# Mutating a minibinder against a Flavobacterium DUF11 protein

The target was a DUF11 domain-containing protein from Flavobacterium, possibly a single domain of it.

Target sequence: MITGVSFAQSGSCNATLIVENNGNVRSTPVDGTYYSLILTNNGASTDTFLLSAKNSNSSCANTDGSPTGTNVSLTTNFINSEKSPISEMTLSPGQSVNFYLHITVPTGTPADKWSCNRIMATSKNCTNYSTDTVLHTYVINPVND

Starting binder, 63 residues: KRKRYSIFVSIDGKPYMVLEKVDKDGNVKVNKKSKAFTLEEVEEYVKILKKKGYKVLYNEFLL

Modelled complex:
Amino acid sequence: MITGVSFAQSGSCNATLIVENNGNVRSTPVDGTYYSLILTNNGASTDTFLLSAKNSNSSCANTDGSPTGTNVSLTTNFINSEKSPISEMTLSPGQSVNFYLHITVPTGTPADKWSCNRIMATSKNCTNYSTDTVLHTYVINPVND
Amino acid sequence: KRKRYSIFVSIDGKPYMVLEKVDKDGNVKVNKKSKAFTLEEVEEYVKILKKKGYKVLYNEFLL
Repeated sequence: MITGVSFAQSGSCNATLIVENNGNVRSTPVDGTYYSLILTNNGASTDTFLLSAKNSNSSCANTDGSPTGTNVSLTTNFINSEKSPISEMTLSPGQSVNFYLHITVPTGTPADKWSCNRIMATSKNCTNYSTDTVLHTYVINPVND
Repeated sequence: KRKRYSIFVSIDGKPYMVLEKVDKDGNVKVNKKSKAFTLEEVEEYVKILKKKGYKVLYNEFLL
């Protein structure tokens, strides 16, 4: 019987995913908004990171303590600085790349509600290695001036 | 469309909360709903809030 062999290369995978200016909390009108993200490969080897966004509404406490059962789901799409869709990025050691998460608001989404997303960059080089950040988006209610 | 702003505040290491209003003494109302602030209001309220020790974020949107 042949047991499985892991390919994982340990020890050199290290990455940081942040929102520019610590802007993890913002509002959006119905037209949507963008989060400016920075991924840095702090590791010793070139690595490719798979980008994902997961709706975490039920497991992601609202900062104000309001019930998460009333949170809304928003649409996410990763784009580069040229606004082209991306799903992964390859970074050299020490490289930082600025990219964006485009948030759009599905028609009929109620206002004055939170949405929470966990954003992950998952290494292709290291088994089970990822870096993440959590975003809280507030859907504003249009107001009459 | 008009430019409007949301303001978010944090103090004592707590997560950011959405600002509804702030009075001249720096007392805040948070987390009931956002208000769509004008740029003039942002400039005024950010000064008050920072003087009171809040960390402040704001973002622009079009209405």

The site comprised the target's strand residues Val25, Arg26, Ser27, Trp114 and Tyr138, loop residues including Pro29, Thr63 and Ile140, and its C-terminal tail. All complexes were modeled, and all binding outcomes are predictions rather than measurements. Each variant was made from, and compared with, the best binder so far, called the parent.

## Ser6→Ala/Phe8→Tyr/Phe61→Val

On the binder's strands, Ser6 hydrogen-bonded to target Ser27, Phe8 lay against target Val25, Arg26, Ser27, Trp114 and Tyr138, and Phe61 covered target Pro29 and Ile140. These mutations made for a much worse predicted binder, with no reliable placement. Losing a hydrogen bond, burying a hydroxyl or shrinking a hydrophobic contact could each have contributed.

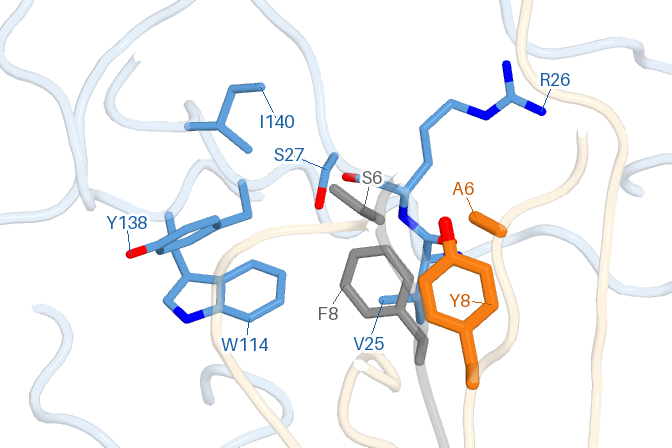
Phe8→Tyr and Ser6→Ala near target Val25, Ser27, Trp114 and Tyr138, with old side chains gray, new ones orange and target residues blue. Here and below, any dashes link polar atoms that lie close in one sampled model; the text counts only contacts that most of the models share.

## Val18→Ile/Lys32→Glu/Phe61→Tyr

In the binder's loops, Val18 grazed target Tyr138 and Lys32 had no stable partner; Phe61 covered target Pro29 and Ile140. Predicted binding was enhanced, and this variant became the parent. The longer Ile18 packed against target Tyr138, Glu32 brushed it, and Tyr61 kept the ring contacts. Binder Ser34 gained hydrogen bonds to target Asn144, and binder Ala36 reached target Asp145. Fuller packing and a better-seated loop probably helped.

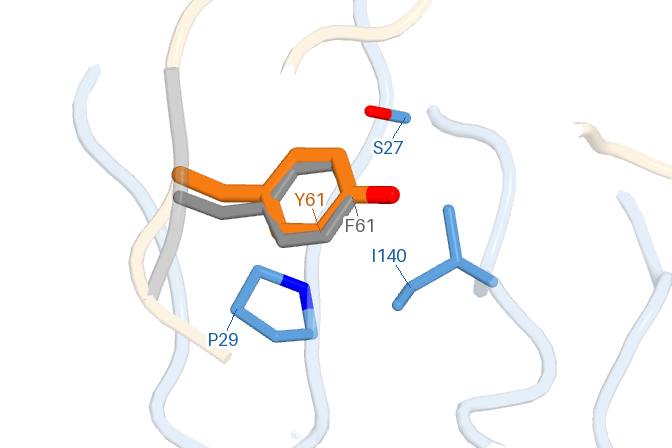
Phe61→Tyr beside target Ser27, Pro29 and Ile140.

## Arg2→Met/Leu57→Val/Leu63→Glu

Binder Arg2 formed a salt bridge with target Asp145, Leu57 skimmed target Val25 and nearby residues, and Leu63 rested on target Pro142 and Asp145. The variant underperformed the parent in the prediction. Met2 and Val57 held no contacts, Glu63 only grazed target Pro142, and binder Arg4 and Ala36 lost target Asp145. Removing positive charge and adding negative charge probably disfavored this acidic terminus.

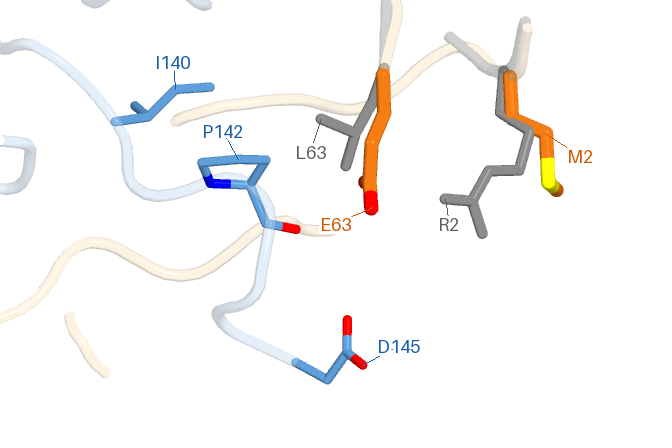
Leu63→Glu and Arg2→Met near target Ile140, Pro142 and Asp145.

## Lys1→His/Lys33→Arg/Ala36→Leu

The binder's Lys1 paired with target Asp31, while loop residues Lys33 and Ala36 met target Asn144 and Asp145, respectively. The computed result was a large loss relative to the parent. No dependable complex emerged. Histidine, mostly uncharged, may have weakened the salt bridge, and leucine may have crowded the target's tail.

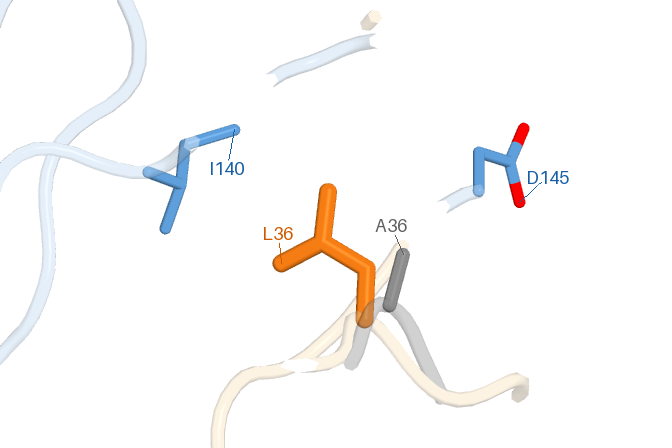
Ala36→Leu, overlaid on the parent's pose, near target Ile140 and Asp145.

## Asn59→Phe/Tyr61→Phe/Leu62→Phe

On the binder's last strand, Asn59 lay against target Arg26 and hydrogen-bonded to target Ser27's backbone and side chain. Tyr61 covered target Pro29 and Ile140, and Leu62 grazed that proline. The variant was a weaker predicted binder than the parent. Phe61 kept its contacts and Phe62 held none. Phe59 still met target Arg26 but could not make the amide's hydrogen bonds, a likely cost. Binder Lys1 also lost its salt bridge.

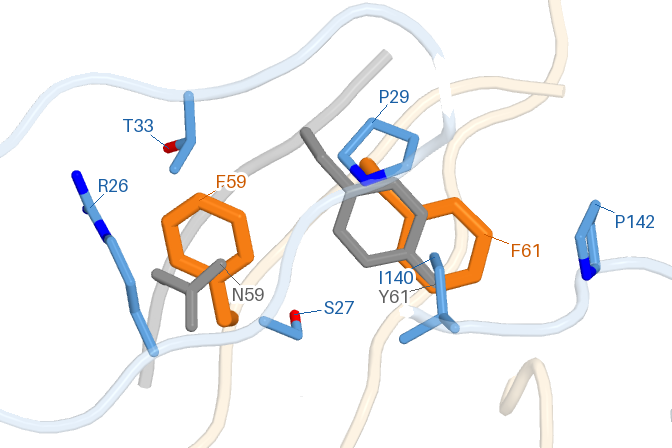
Tyr61→Phe and Asn59→Phe against target Arg26, Ser27, Pro29 and Ile140.

## Lys33→Ala/Ser34→Asp/Leu57→Phe

Binder Lys33 touched target Asn144, and Leu57 skimmed target Val25. Ser34 hydrogen-bonded to target Asp112 and Asn144 while nestling against target Tyr138 and Ile140. Computationally, the variant bound very unfavorably compared with the parent, and its position was uncertain. Asp34 would have placed a carboxylate beside target Asp112, suggesting repulsion.

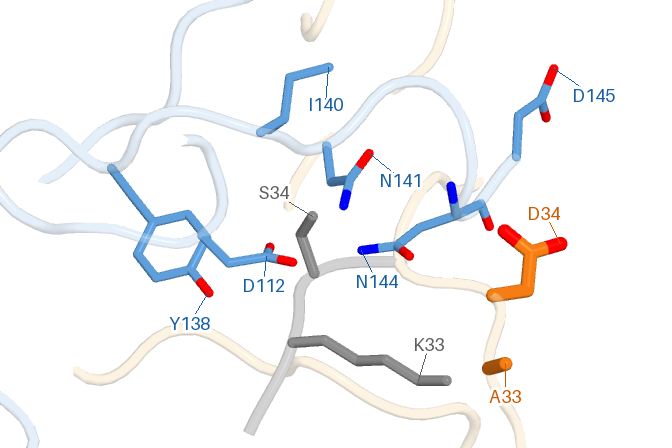
Ser34→Asp and Lys33→Ala, overlaid on the parent's pose, near target Asp112, Tyr138 and Asn144.

## Glu32→Lys/Lys33→Ile/Ser34→Glu

These consecutive binder loop residues met the target at Tyr138 (Glu32, lightly), Asn144 (Lys33) and the cleft beside Asp112 (Ser34). The mutations made for a far poorer predicted binder. Modeling found no convincing arrangement. Glutamate at 34 plausibly added excess length to the same charge conflict.

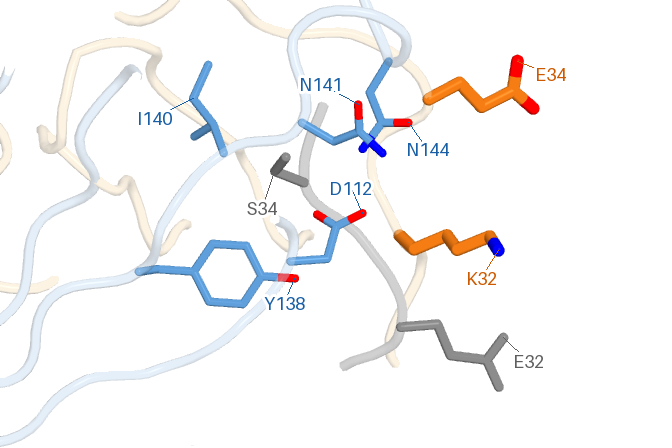
Ser34→Glu and Glu32→Lys, overlaid on the parent's pose, near target Asp112, Tyr138 and Asn144.

## Lys1→His/Met17→Arg/Asn59→Glu

Binder Lys1 paired with target Asp31, loop residue Met17 leaned on target Asp64, and Asn59 bonded to target Ser27. Predicted binding was sharply diminished, leaving no trustworthy pose. Although target Arg26 was nearby, glutamate could not donate hydrogen bonds as asparagine does, which may have mattered.

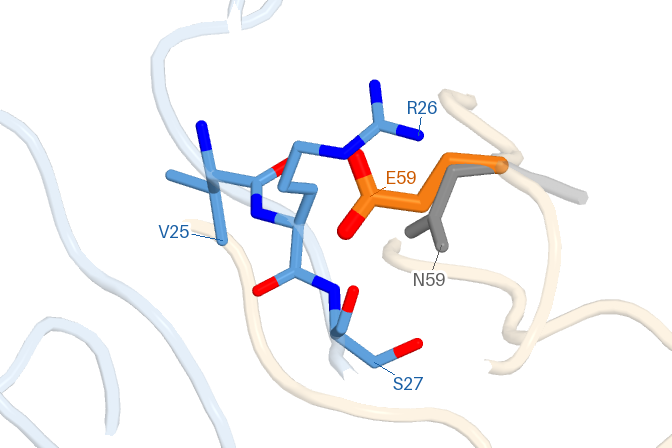
Asn59→Glu, overlaid on the parent's pose, beside target Val25, Arg26 and Ser27.

## Phe8→Asn/Met17→Asn/Tyr61→Met

Binder Phe8 occupied the patch around target Val25 and Trp114, Met17 met target Asp64, and Tyr61 covered target Pro29 and Ile140. The modeled variant greatly underperformed the parent. It docked differently: Asn8 grazed target Val25, Asn17 brushed target Arg26 and Ser27, and Met61 held nothing. Removing both rings probably eliminated the main hydrophobic anchors.

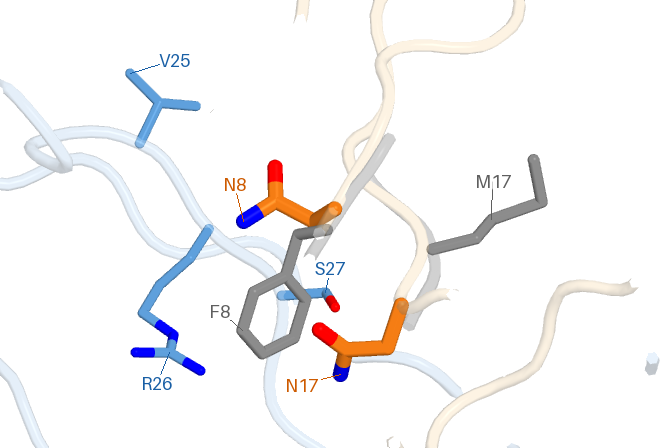
Phe8→Asn and Met17→Asn near target Val25, Arg26 and Ser27, with the parent overlaid on the new pose.

## Phe8→Val/Tyr16→Thr/Leu63→Phe

Binder Phe8 and loop residue Tyr16 shared target Val25, Tyr16's backbone bonded to target Thr63, and Leu63 rested on target Pro142 and Asp145. The predicted result was a heavy loss, without a credible complex. Two short, branched side chains probably could not cover the surface the rings had buried.

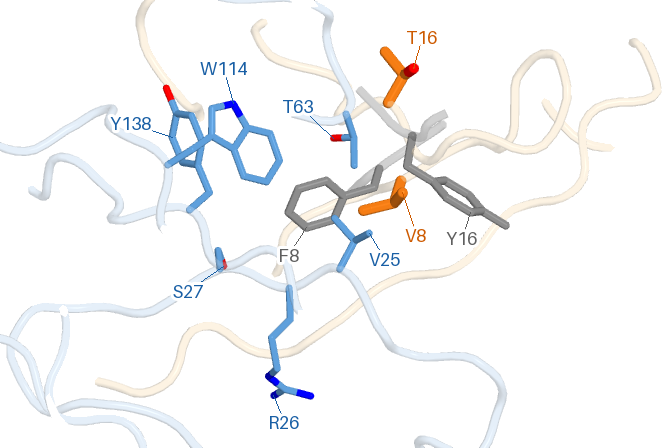
Phe8→Val and Tyr16→Thr, overlaid on the parent's pose, near target Val25, Thr63 and Trp114.

## Pro15→Lys/Lys33→Ala/Leu62→Glu

Binder loop residues Pro15 and Lys33 lay against target Thr63 and Asn144, respectively, and Leu62 grazed target Pro29. The variant was a stronger predicted binder and became the parent. All three replacements touched those partners only lightly, while binder Asn59 added packing against target Ser27. These contacts hardly explained the gain. Lys33→Ala was evidently tolerable here, pointing to Ser34→Asp or Leu57→Phe in the earlier loss.

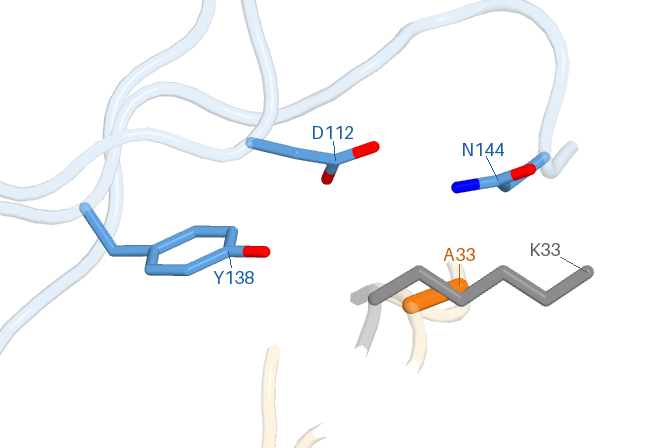
Lys33→Ala near target Asp112, Tyr138 and Asn144.

## Leu57→Gln/Glu60→Lys/Leu63→Glu

Along the binder's last strand, contacts were light: Leu57 with target Asn22 and Val25, Glu60 with target Arg26, and Leu63 with target Ile140 and Pro142. Computationally, the variant bound far less favorably than the parent. Gln57 gained a hydrogen bond to target Asn22's backbone, but Glu63 disengaged and binder Asn59 lost its added packing. Lys60 still grazed target Arg26, bringing like charges together. That repulsion and lost hydrophobic contact may have outweighed the new bond.

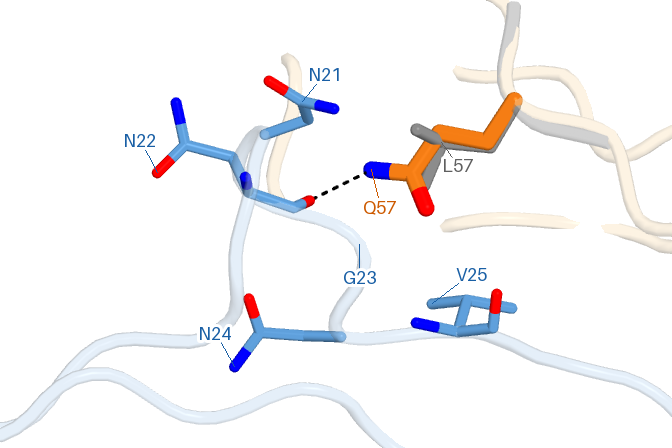
Leu57→Gln beside target Asn21, Asn22 and Val25.

## Lys1→Ile/Lys35→Leu/Ala36→Val

Binder Lys1 paired with target Asp31, loop residue Lys35 brushed target Asn144, and Ala36 brushed target Asn144 and Asp145. The mutations made for a much worse predicted binder that could not be placed reliably. Larger or less polar side chains likely suited these polar, acidic surroundings badly.

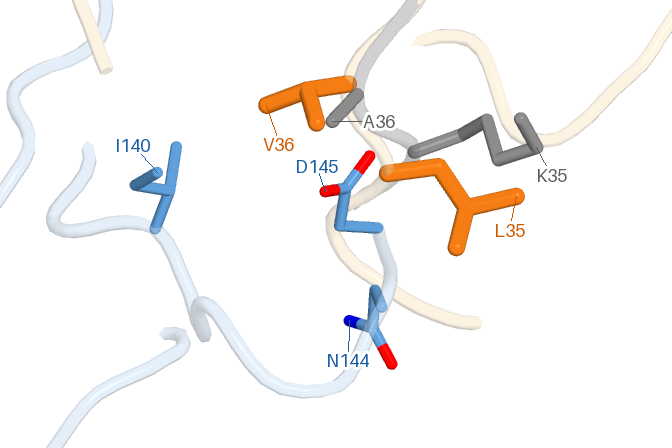
Lys35→Leu and Ala36→Val, overlaid on the parent's pose, near target Ile140, Asn144 and Asp145.

## Lys1→Met/Lys15→Asn/Ser34→Gln

Binder Lys1 paired with target Asp31, Lys15 grazed target Thr63, and Ser34 bonded to target Asp112 and Asn144. Predicted binding was greatly diminished. The binder shifted, Met1 lost the salt bridge, and Met17 left target Asp64, though Asn15 kept its light contact. Gln34 met target Ile140 and Asn141's backbone but abandoned serine's bonds. Since glutamine is neutral, size as well as charge probably mattered here.

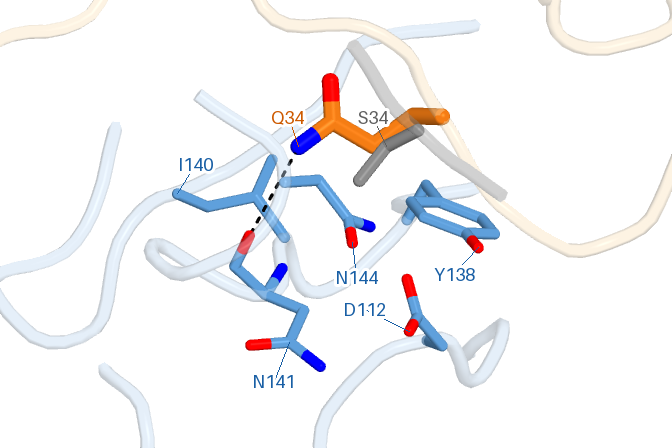
Ser34→Gln among target Asp112, Ile140, Asn141 and Asn144.

## Ser6→Asn/Phe8→Tyr/Leu57→Tyr

Binder Ser6 bonded to target Ser27, Phe8 filled the patch around target Trp114, and Leu57 skimmed target Asn22 and Val25. The variant fell far below the parent in the prediction and had no well-defined pose. Three larger side chains may have crowded the target's strand, although Tyr8's hydroxyl was again a suspect.

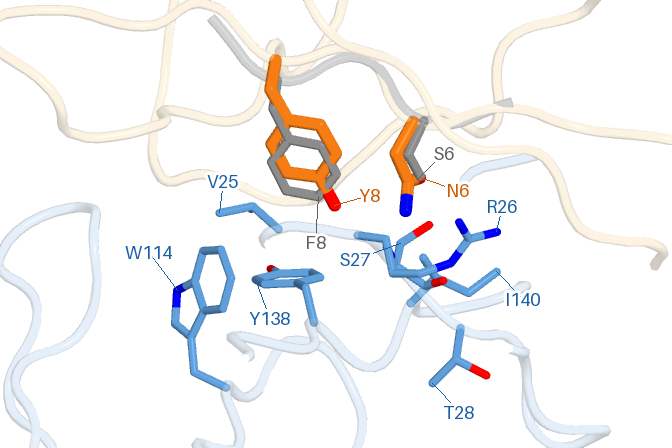
Phe8→Tyr and Ser6→Asn, overlaid on the parent's pose, near target Val25, Ser27, Trp114 and Tyr138.

## Ala33→Lys/Leu39→Lys/Glu62→Leu

Binder Ala33 grazed target Asn144, helix residue Leu39 had no stable target contact, and Glu62 grazed target Pro29. The computed result was a gain, and the variant was kept. Restored Lys33 brushed target Asp112, Tyr138 and Asn144, Leu62 grazed target Pro29, and Lys39 stayed clear. Binder Lys14 and Tyr16 gained backbone hydrogen bonds to target Thr63, while Asn59 lost its added packing. Those bonds and extra positive charge near an acidic site may have helped.

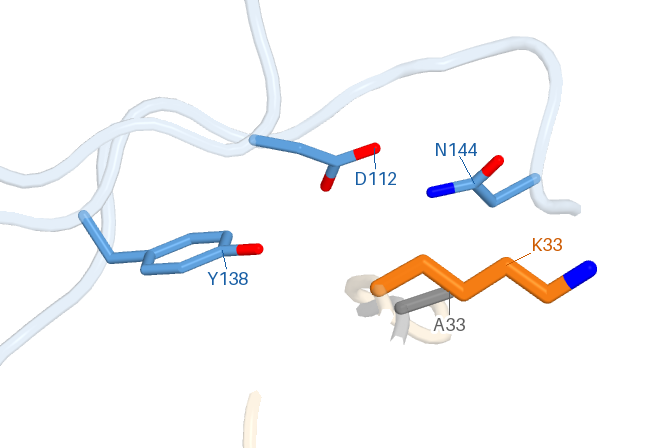
Ala33→Lys near target Asp112, Tyr138 and Asn144.

## What the predictions favor

This last variant was the best overall, predicted to bind far better than the starting design through a confidently modeled interface. It carried Pro15→Lys/Val18→Ile/Lys32→Glu/Leu39→Lys/Phe61→Tyr, positions 33 and 62 having reverted.

Final binder: KRKRYSIFVSIDGKKYMILEKVDKDGNVKVNEKSKAFTKEEVEEYVKILKKKGYKVLYNEYLL

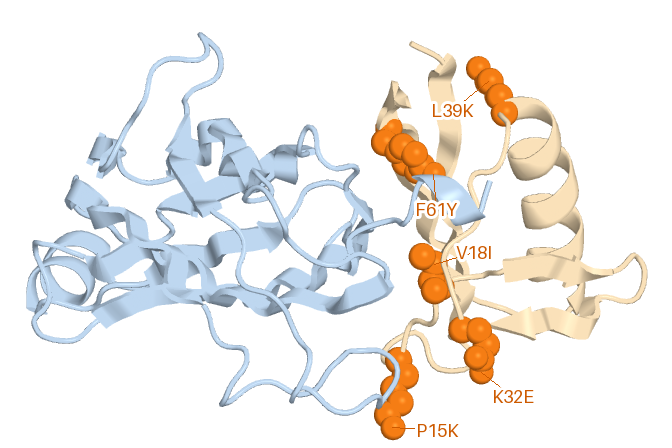
The final complex, with the target pale blue, the binder pale orange and side chains differing from the start as orange spheres.

Mutations always came in threes, so individual preferences remain inferences. The predictions favored two aromatic anchors on the binder: Phe8 against target Val25, Trp114 and Tyr138, and a ring at 61 over target Pro29 and Ile140. Binder Tyr16, Ile18, Leu57 and Leu63 extended this hydrophobic contact. Compact polar side chains supplied hydrogen bonds, binder Ser6 and Asn59 to target Ser27 and binder Ser34 to target Asp112 and Asn144, while the binder's loop backbone engaged target Thr63 and Asp64.

The predictions argued against replacing binder Phe8, even with tyrosine, enlarging Ser34 or Ala36, disturbing Ser6 or Asn59, or placing acids at 34 or 63 near the target's aspartates. Every variant lacking binder Lys1 also fared badly, although its salt bridge was not among the final model's main contacts. Binder positions 15, 33 and 62 allowed the most evident freedom.